# Editing a minibinder against a Cyanovirin-N domain-containing protein

The target is a Cyanovirin-N domain-containing protein from Ceratobasidium theobromae, possibly one domain of it.

Target sequence: MHFTNLLAFAGASLVAVSGVQAANNFGTTCNSITMTSNNVLRASCRKVNGSYSTSTLDLNRCVVNNSGNLGCQSNGNYAYSCNYCGLVGSGSTTMSCQCSPGGHYTTLNLNNCVGNNDGSLTC

Starting binder: NEISENMTIEEAVEAIEELYEELEEKGEEEGSEELFMAVAFLRNVLWRILDQGITEEDVEKDIENLKKTFHVPEEIVEKFRKLFKLLAKLLQ

Backbone model:
Amino acid sequence: MHFTNLLAFAGASLVAVSGVQAANNFGTTCNSITMTSNNVLRASCRKVNGSYSTSTLDLNRCVVNNSGNLGCQSNGNYAYSCNYCGLVGSGSTTMSCQCSPGGHYTTLNLNNCVGNNDGSLTC
Amino acid sequence: NEISENMTIEEAVEAIEELYEELEEKGEEEGSEELFMAVAFLRNVLWRILDQGITEEDVEKDIENLKKTFHVPEEIVEKFRKLFKLLAKLLQ
């Protein structure tokens, strides 16, 4: 039961995996998460070396409005047809917007679209 | 407590932040995601006032949209209306 080297094998895999941040799920390694406009996400994110870096991301590069429903899509340009966008709660990774058509409210957990690449918000 | 025409910009922003907290607390107590979404809406309005200098008329349109979209208590809506319009006026 005292096999401590399982993590050494997983550690080699973890080193390779830790060199590749999860494609999404930025909320697990970032804090001070806020939006500074209708479409700009800002956060302080952990770098591989353990320090933190503040970056911004234009969510138009990551989010689409698909007939009134927010989703993840490269260069989806959601903010052309969505307004009143903001995070739903302090420290939340969920964005809500009022979107065309119909002006309905829709939400998206940005963990689905946004990741942390060595301290920089990415999608 | 009382919204005054003599408030500074900083005092108005602080009062708005307290209203956000009040509304979020109410949303948590009621289990209402709707009230949290209303706060997100209202934070967006504040950003537009501070960064884009929207007018009191624009604020009125935003408040009417808030009322059509969410069930925010009328007393709280009126406090936001007064504070946002004051802030928009001060920043013109």

All structures and binding effects here are model predictions, and experiments might show something different.

## Binder helix 2 and its flanks

Round 1 edits the starting binder, the first baseline, with Val45Glu and Phe70Tyr. Computed binding goes down sharply, and the model cannot place the binder with confidence. Binder Val45 packed on target Tyr84, and binder Phe70 on target Tyr105. Adding a charge and a hydroxyl to these nonpolar contacts may be costly, since buried polar groups need partners.

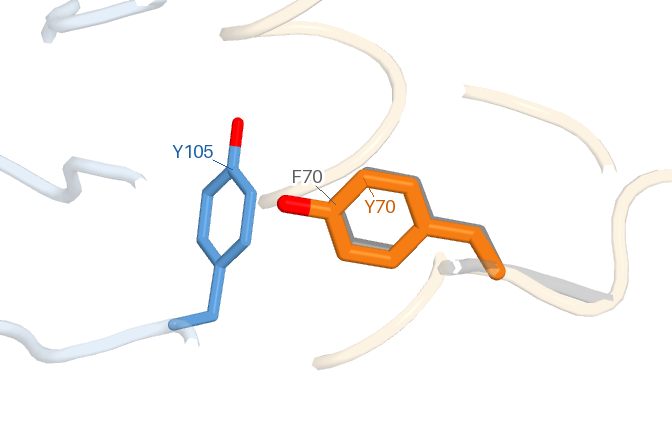
Phe70Tyr is laid onto the earlier pose beside target Tyr105, with the old side chain gray, the new one orange and the target blue. Here and below, any dashes link polar atoms that lie close in one sampled model; the text follows the consensus of the predictions, so the two can differ.

Round 2 tries Glu24Ser and Phe41Tyr, and computed binding falls steeply, leaving no reliable pose. Binder Glu24 only grazed target Gly89 and Ser90, while binder Phe41 rested on target Tyr84. Serine has less reach, and tyrosine's hydroxyl may fit poorly against the neighbouring ring.

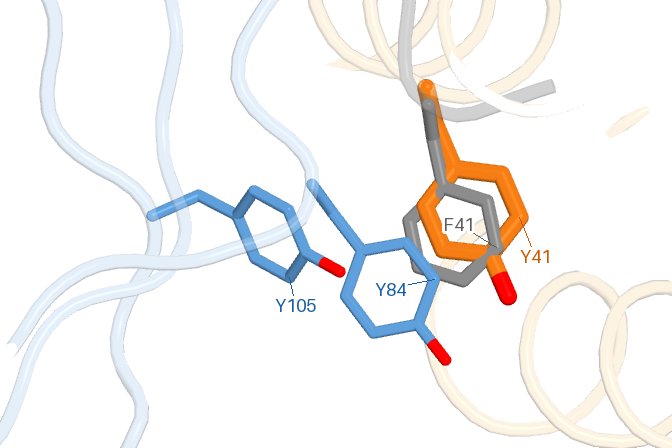
Phe41Tyr is shown with target Tyr84 and Tyr105.

With Glu24Asp and Met37Phe in round 3, computed binding goes far down and the pose is again uncertain. Binder Met37 lay across target Val88, Ser96 and Tyr105, where a rigid ring may fit less easily than a flexible chain. The shorter acid at binder position 24 could also contribute.

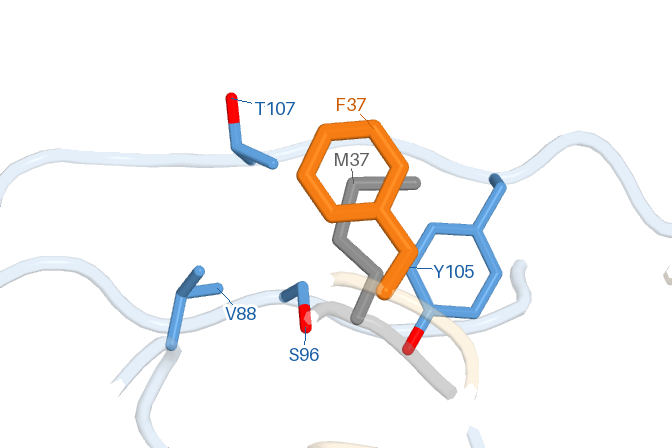
Met37Phe is shown with target Val88, Ser96, Tyr105 and Thr107.

## Binder helix 3 and positions around the rim

Round 4 brings Phe36Leu and Asn65His. Computed binding goes up, and this becomes the baseline. Binder Leu36 touches target Val88 more lightly than phenylalanine did. Binder His65 trades asparagine's hydrogen bond to target Gln98 for one to target Tyr105, and packs on target Tyr84.

Elsewhere, binder Glu24 gains packing on target Gly89 and a hydrogen bond to target Ser90's backbone, and binder Met37 shifts from target Val88 toward Thr107. Binder Asn44 loses its bond to target Asn38, and binder Trp47 leaves target Met35. The interface seems to resettle, and neither edit can be credited alone.

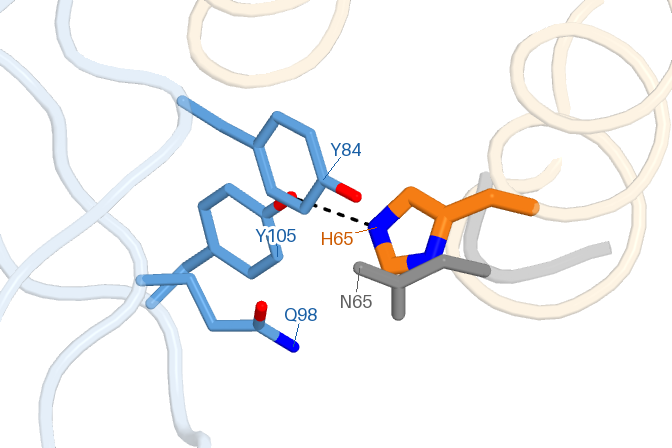
Asn65His is shown with target Tyr84, Gln98 and Tyr105.

Round 5 combines Asp62Ser with Phe70Tyr, sending computed binding sharply down with no dependable pose. Binder Asp62 only brushed target Tyr84 in this baseline. Both variants with tyrosine at binder position 70 fare badly, which casts suspicion on a hydroxyl beside target Tyr105, though each carries another edit.

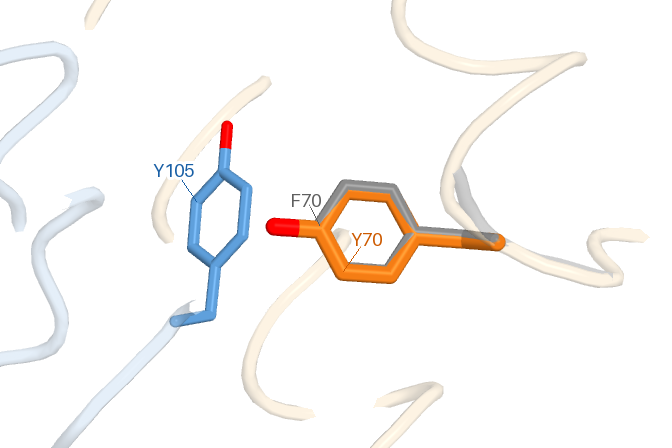
Phe70Tyr is overlaid on the earlier pose next to target Tyr105.

Arg43Ala and Phe84Lys make up round 6. The drop in computed binding is large. Binder Arg43 skimmed target Leu87, Gly89 and Ser90, and alanine makes no lasting contact. Binder position 84, on helix 4, has no steady target contact either way. So little is lost that the contacts hardly explain the result; lysine may disturb the binder's own packing.

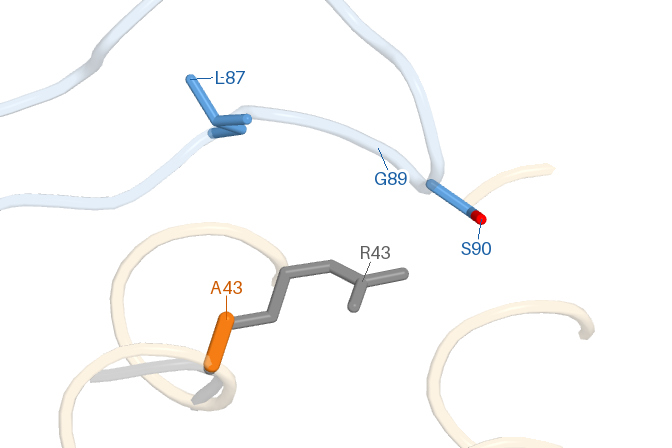
Arg43Ala is shown with target Leu87, Gly89 and Ser90.

In round 7, Lys26Met and Asp62Ala take computed binding down. Neither residue at binder position 26 engages the target steadily, and binder Ala62 loses aspartate's light touch on target Tyr84. Removing a possible partner for that tyrosine's hydroxyl is a plausible cost.

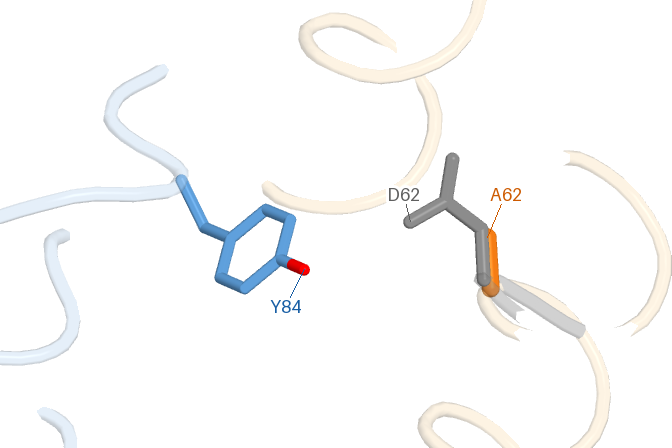
Asp62Ala is shown with target Tyr84.

## The target loop from Gly86 to Ser90

Round 8 tests Glu24Lys and Val39Met, and computed binding goes down a long way. Binder Lys24 merely grazes target Ser90, losing the backbone hydrogen bond and the packing on target Gly89. Glutamate can accept a bond from a backbone NH, which lysine cannot. Binder Met39 packs on target Gly89, whereas valine sat on target Val88.

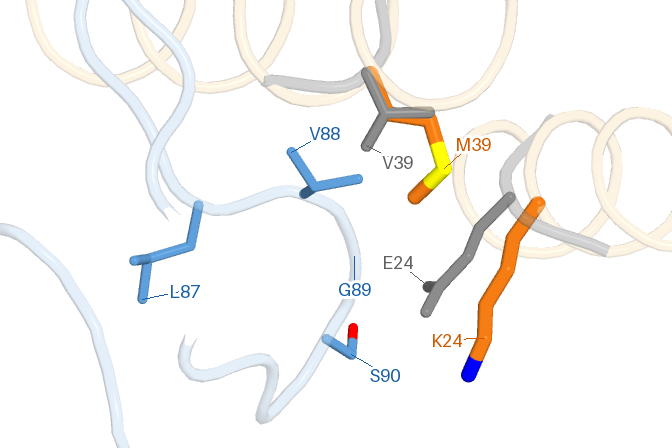
Glu24Lys and Val39Met are shown with target Leu87, Val88, Gly89 and Ser90.

Round 9 introduces Ala40Met and Arg48Ile. Computed binding plunges, and no trustworthy pose emerges. Binder Ala40 sat against target Gly86, Leu87 and Val88, probably too closely to admit methionine. Binder Arg48 packed on target Tyr84, and isoleucine lacks its reach and polar tip.

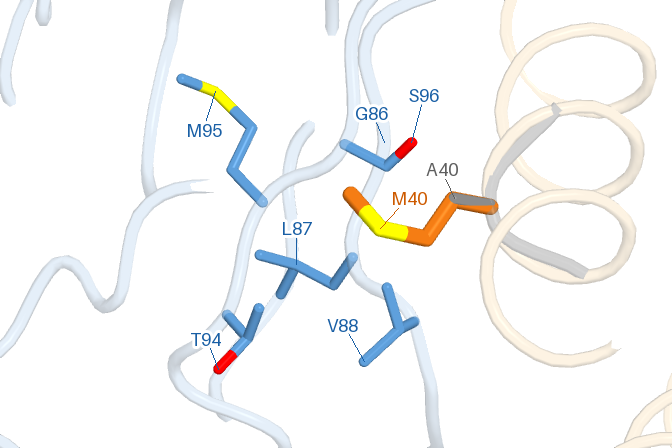
Ala40Met is laid onto the earlier pose among target Gly86, Leu87, Val88 and Ser96.

## Around target Tyr84 and Tyr105

For Phe41Met and Phe70Met, in round 10, computed binding goes down. Binder Met41 packs on target Tyr84 and now Tyr105, and binder Met70 stays on target Tyr105. Binder Asp62 gains packing and a hydrogen bond with target Tyr84, and binder Met37 reaches target Ser96. However, binder Arg48 leaves target Tyr84, while binder Thr69's packing and His65's bond to target Tyr105 disappear. Flexible chains may support these tyrosines less well than flat rings.

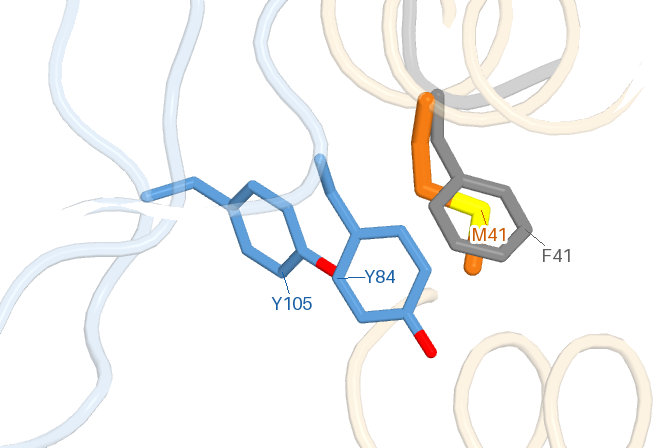
Phe41Met is shown with target Tyr84 and Tyr105.

Round 11 pairs Phe41Leu with Asp62Asn, and computed binding declines steeply. Binder Leu41 packs on both target tyrosines, 84 and 105, and binder Asn62 hydrogen-bonds to the former. The only contact lost is binder Ala40's with target Leu87. The contacts do not explain this outcome, though the missing ring or charge may matter.

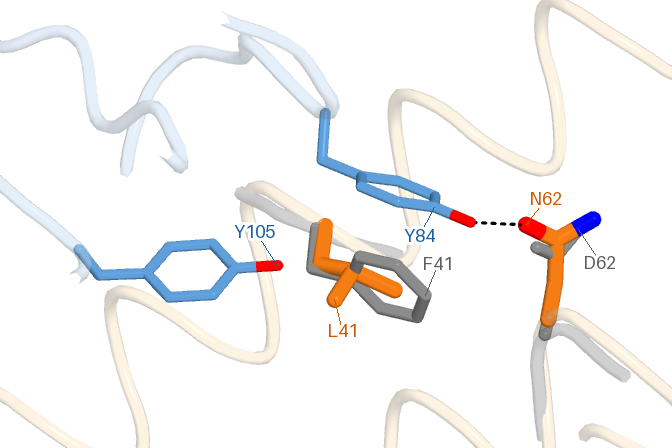
Phe41Leu and Asp62Asn are shown with target Tyr84 and Tyr105.

Round 12 makes Ala12Leu and His65Asn. Computed binding goes up, so both enter the baseline. Binder Asn65, the original residue, bonds to target Gln98 again in place of histidine's tyrosine contacts. Binder Met37 packs on target Val88 and Ser96 once more, and binder Asn44 regains target Asn38. Meanwhile binder Ala40 leaves target Leu87 and Val88, and binder Arg48 eases off target Tyr84.

Binder Leu12 has no steady target contact, but might firm up helix 1. This baseline differs from the start only by Ala12Leu and Phe36Leu, so improving on the start does not require histidine at binder position 65.

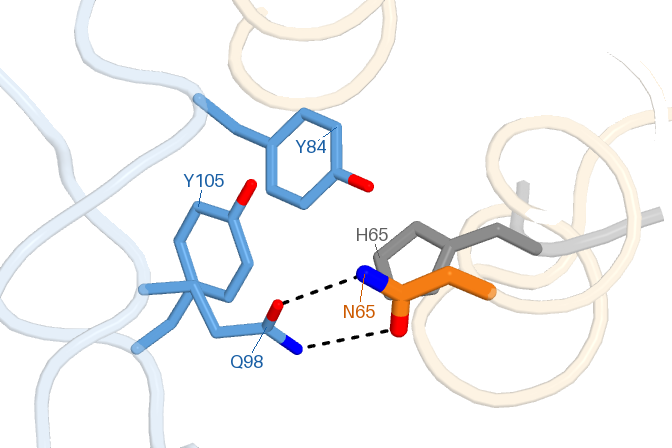
His65Asn is shown with target Tyr84, Gln98 and Tyr105.

Glu33Ile and Arg48Lys follow in round 13, raising computed binding and giving a new baseline. Binder Ile33 only brushes target Val88, as glutamate did, though it removes a charge near that nonpolar side chain. Binder Lys48 hydrogen-bonds to target Asn83, where arginine just grazed target Tyr84. The new bond is a plausible contributor, but its effect is not isolated.

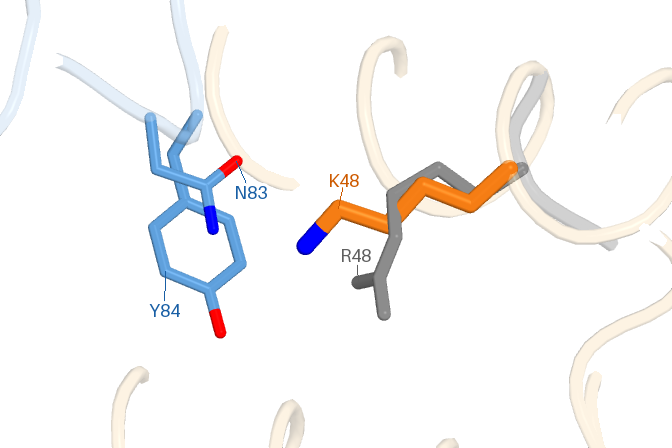
Arg48Lys is shown with target Asn83 and Tyr84.

Round 14 applies Phe41Leu and Thr69Pro. Computed binding goes down heavily, and the binder's placement becomes uncertain. Binder Phe41 packed on target Tyr84, and binder Thr69 on target Tyr105. Besides the loss of the ring, proline lacks a backbone NH and may distort the end of helix 3.

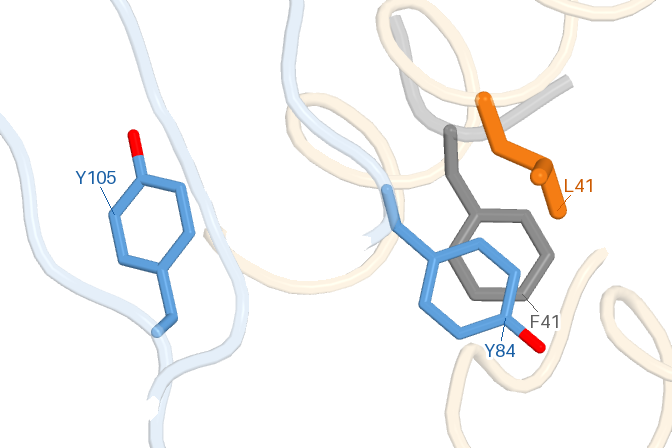
Phe41Leu is shown with target Tyr84 and Tyr105.

## The target loop from Met35 to Asn38

Round 15 carries Ala40Lys and Asp51Gln, and computed binding falls far, without a credible pose. Binder Asp51 had only a marginal contact with target Thr36. Binder Ala40 packed on target Gly86, so crowding by lysine is the likelier cause, as suspected for methionine.

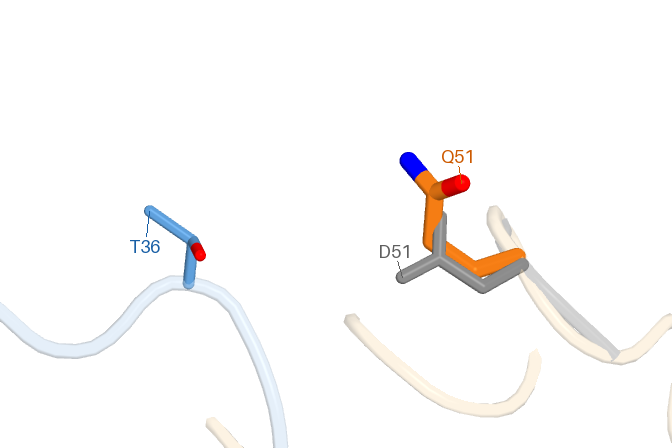
Asp51Gln is overlaid on the earlier pose near target Thr36.

Leu36Thr and Trp47His, in round 16, bring computed binding sharply down, and the model settles on no pose. Binder Leu36 packed on target Val88, and binder Trp47 covered target Met35, Thr36 and Ser37. Both replacements are smaller and more polar, and probably cover these surfaces less well.

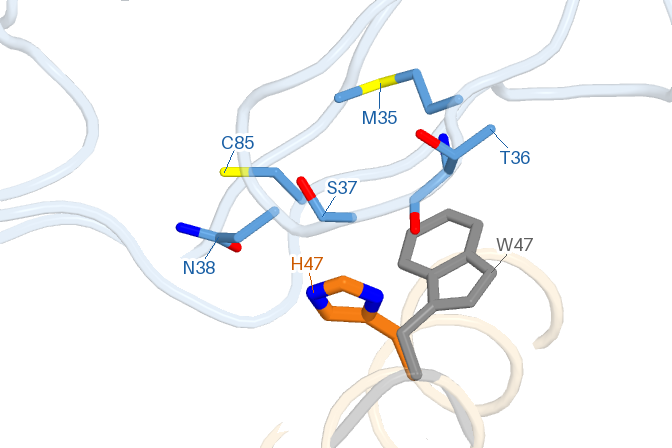
Trp47His is laid onto the earlier pose beside target Met35, Thr36, Ser37 and Asn38.

## What the target wants

The best design comes from round 13 and carries Ala12Leu, Glu33Ile, Phe36Leu and Arg48Lys. Its computed binding is far above the start's, with a confidently predicted interface.

Final binder: NEISENMTIEELVEAIEELYEELEEKGEEEGSIELLMAVAFLRNVLWKILDQGITEEDVEKDIENLKKTFHVPEEIVEKFRKLFKLLAKLLQ

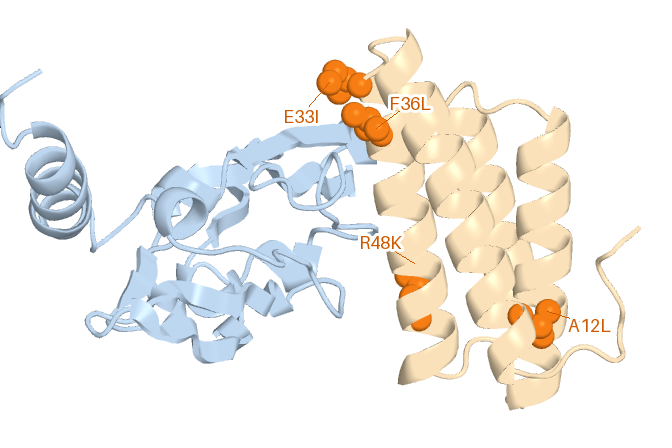
The final complex shows the target in pale blue, the binder in pale orange and the side chains that differ from the start as orange spheres.

Because the edits come in pairs, preferences at single positions remain inferences. The predictions favor nonpolar packing on the two target tyrosines: binder Phe41 and Val45 on Tyr84, and binder Phe70, helped by Thr69, on Tyr105. They also favor binder Leu36 and flexible Met37 at target Val88, small binder Ala40 against target Gly86, and broad binder Trp47 over target Met35 to Ser37.

Around this core, the favored design uses hydrogen-bonding side chains. Binder Glu24 reaches target Ser90's backbone, binder Asn44 target Asn38 and Cys85's backbone, binder Lys48 target Asn83, binder Asp62 target Tyr84, and binder Asn65 target Gln98.

On the binder, the predictions argue against bulk at position 40, replacing either phenylalanine at 41 and 70, changing the acids at 24 and 62, placing proline at 69, and making 36, 45 or 47 more polar.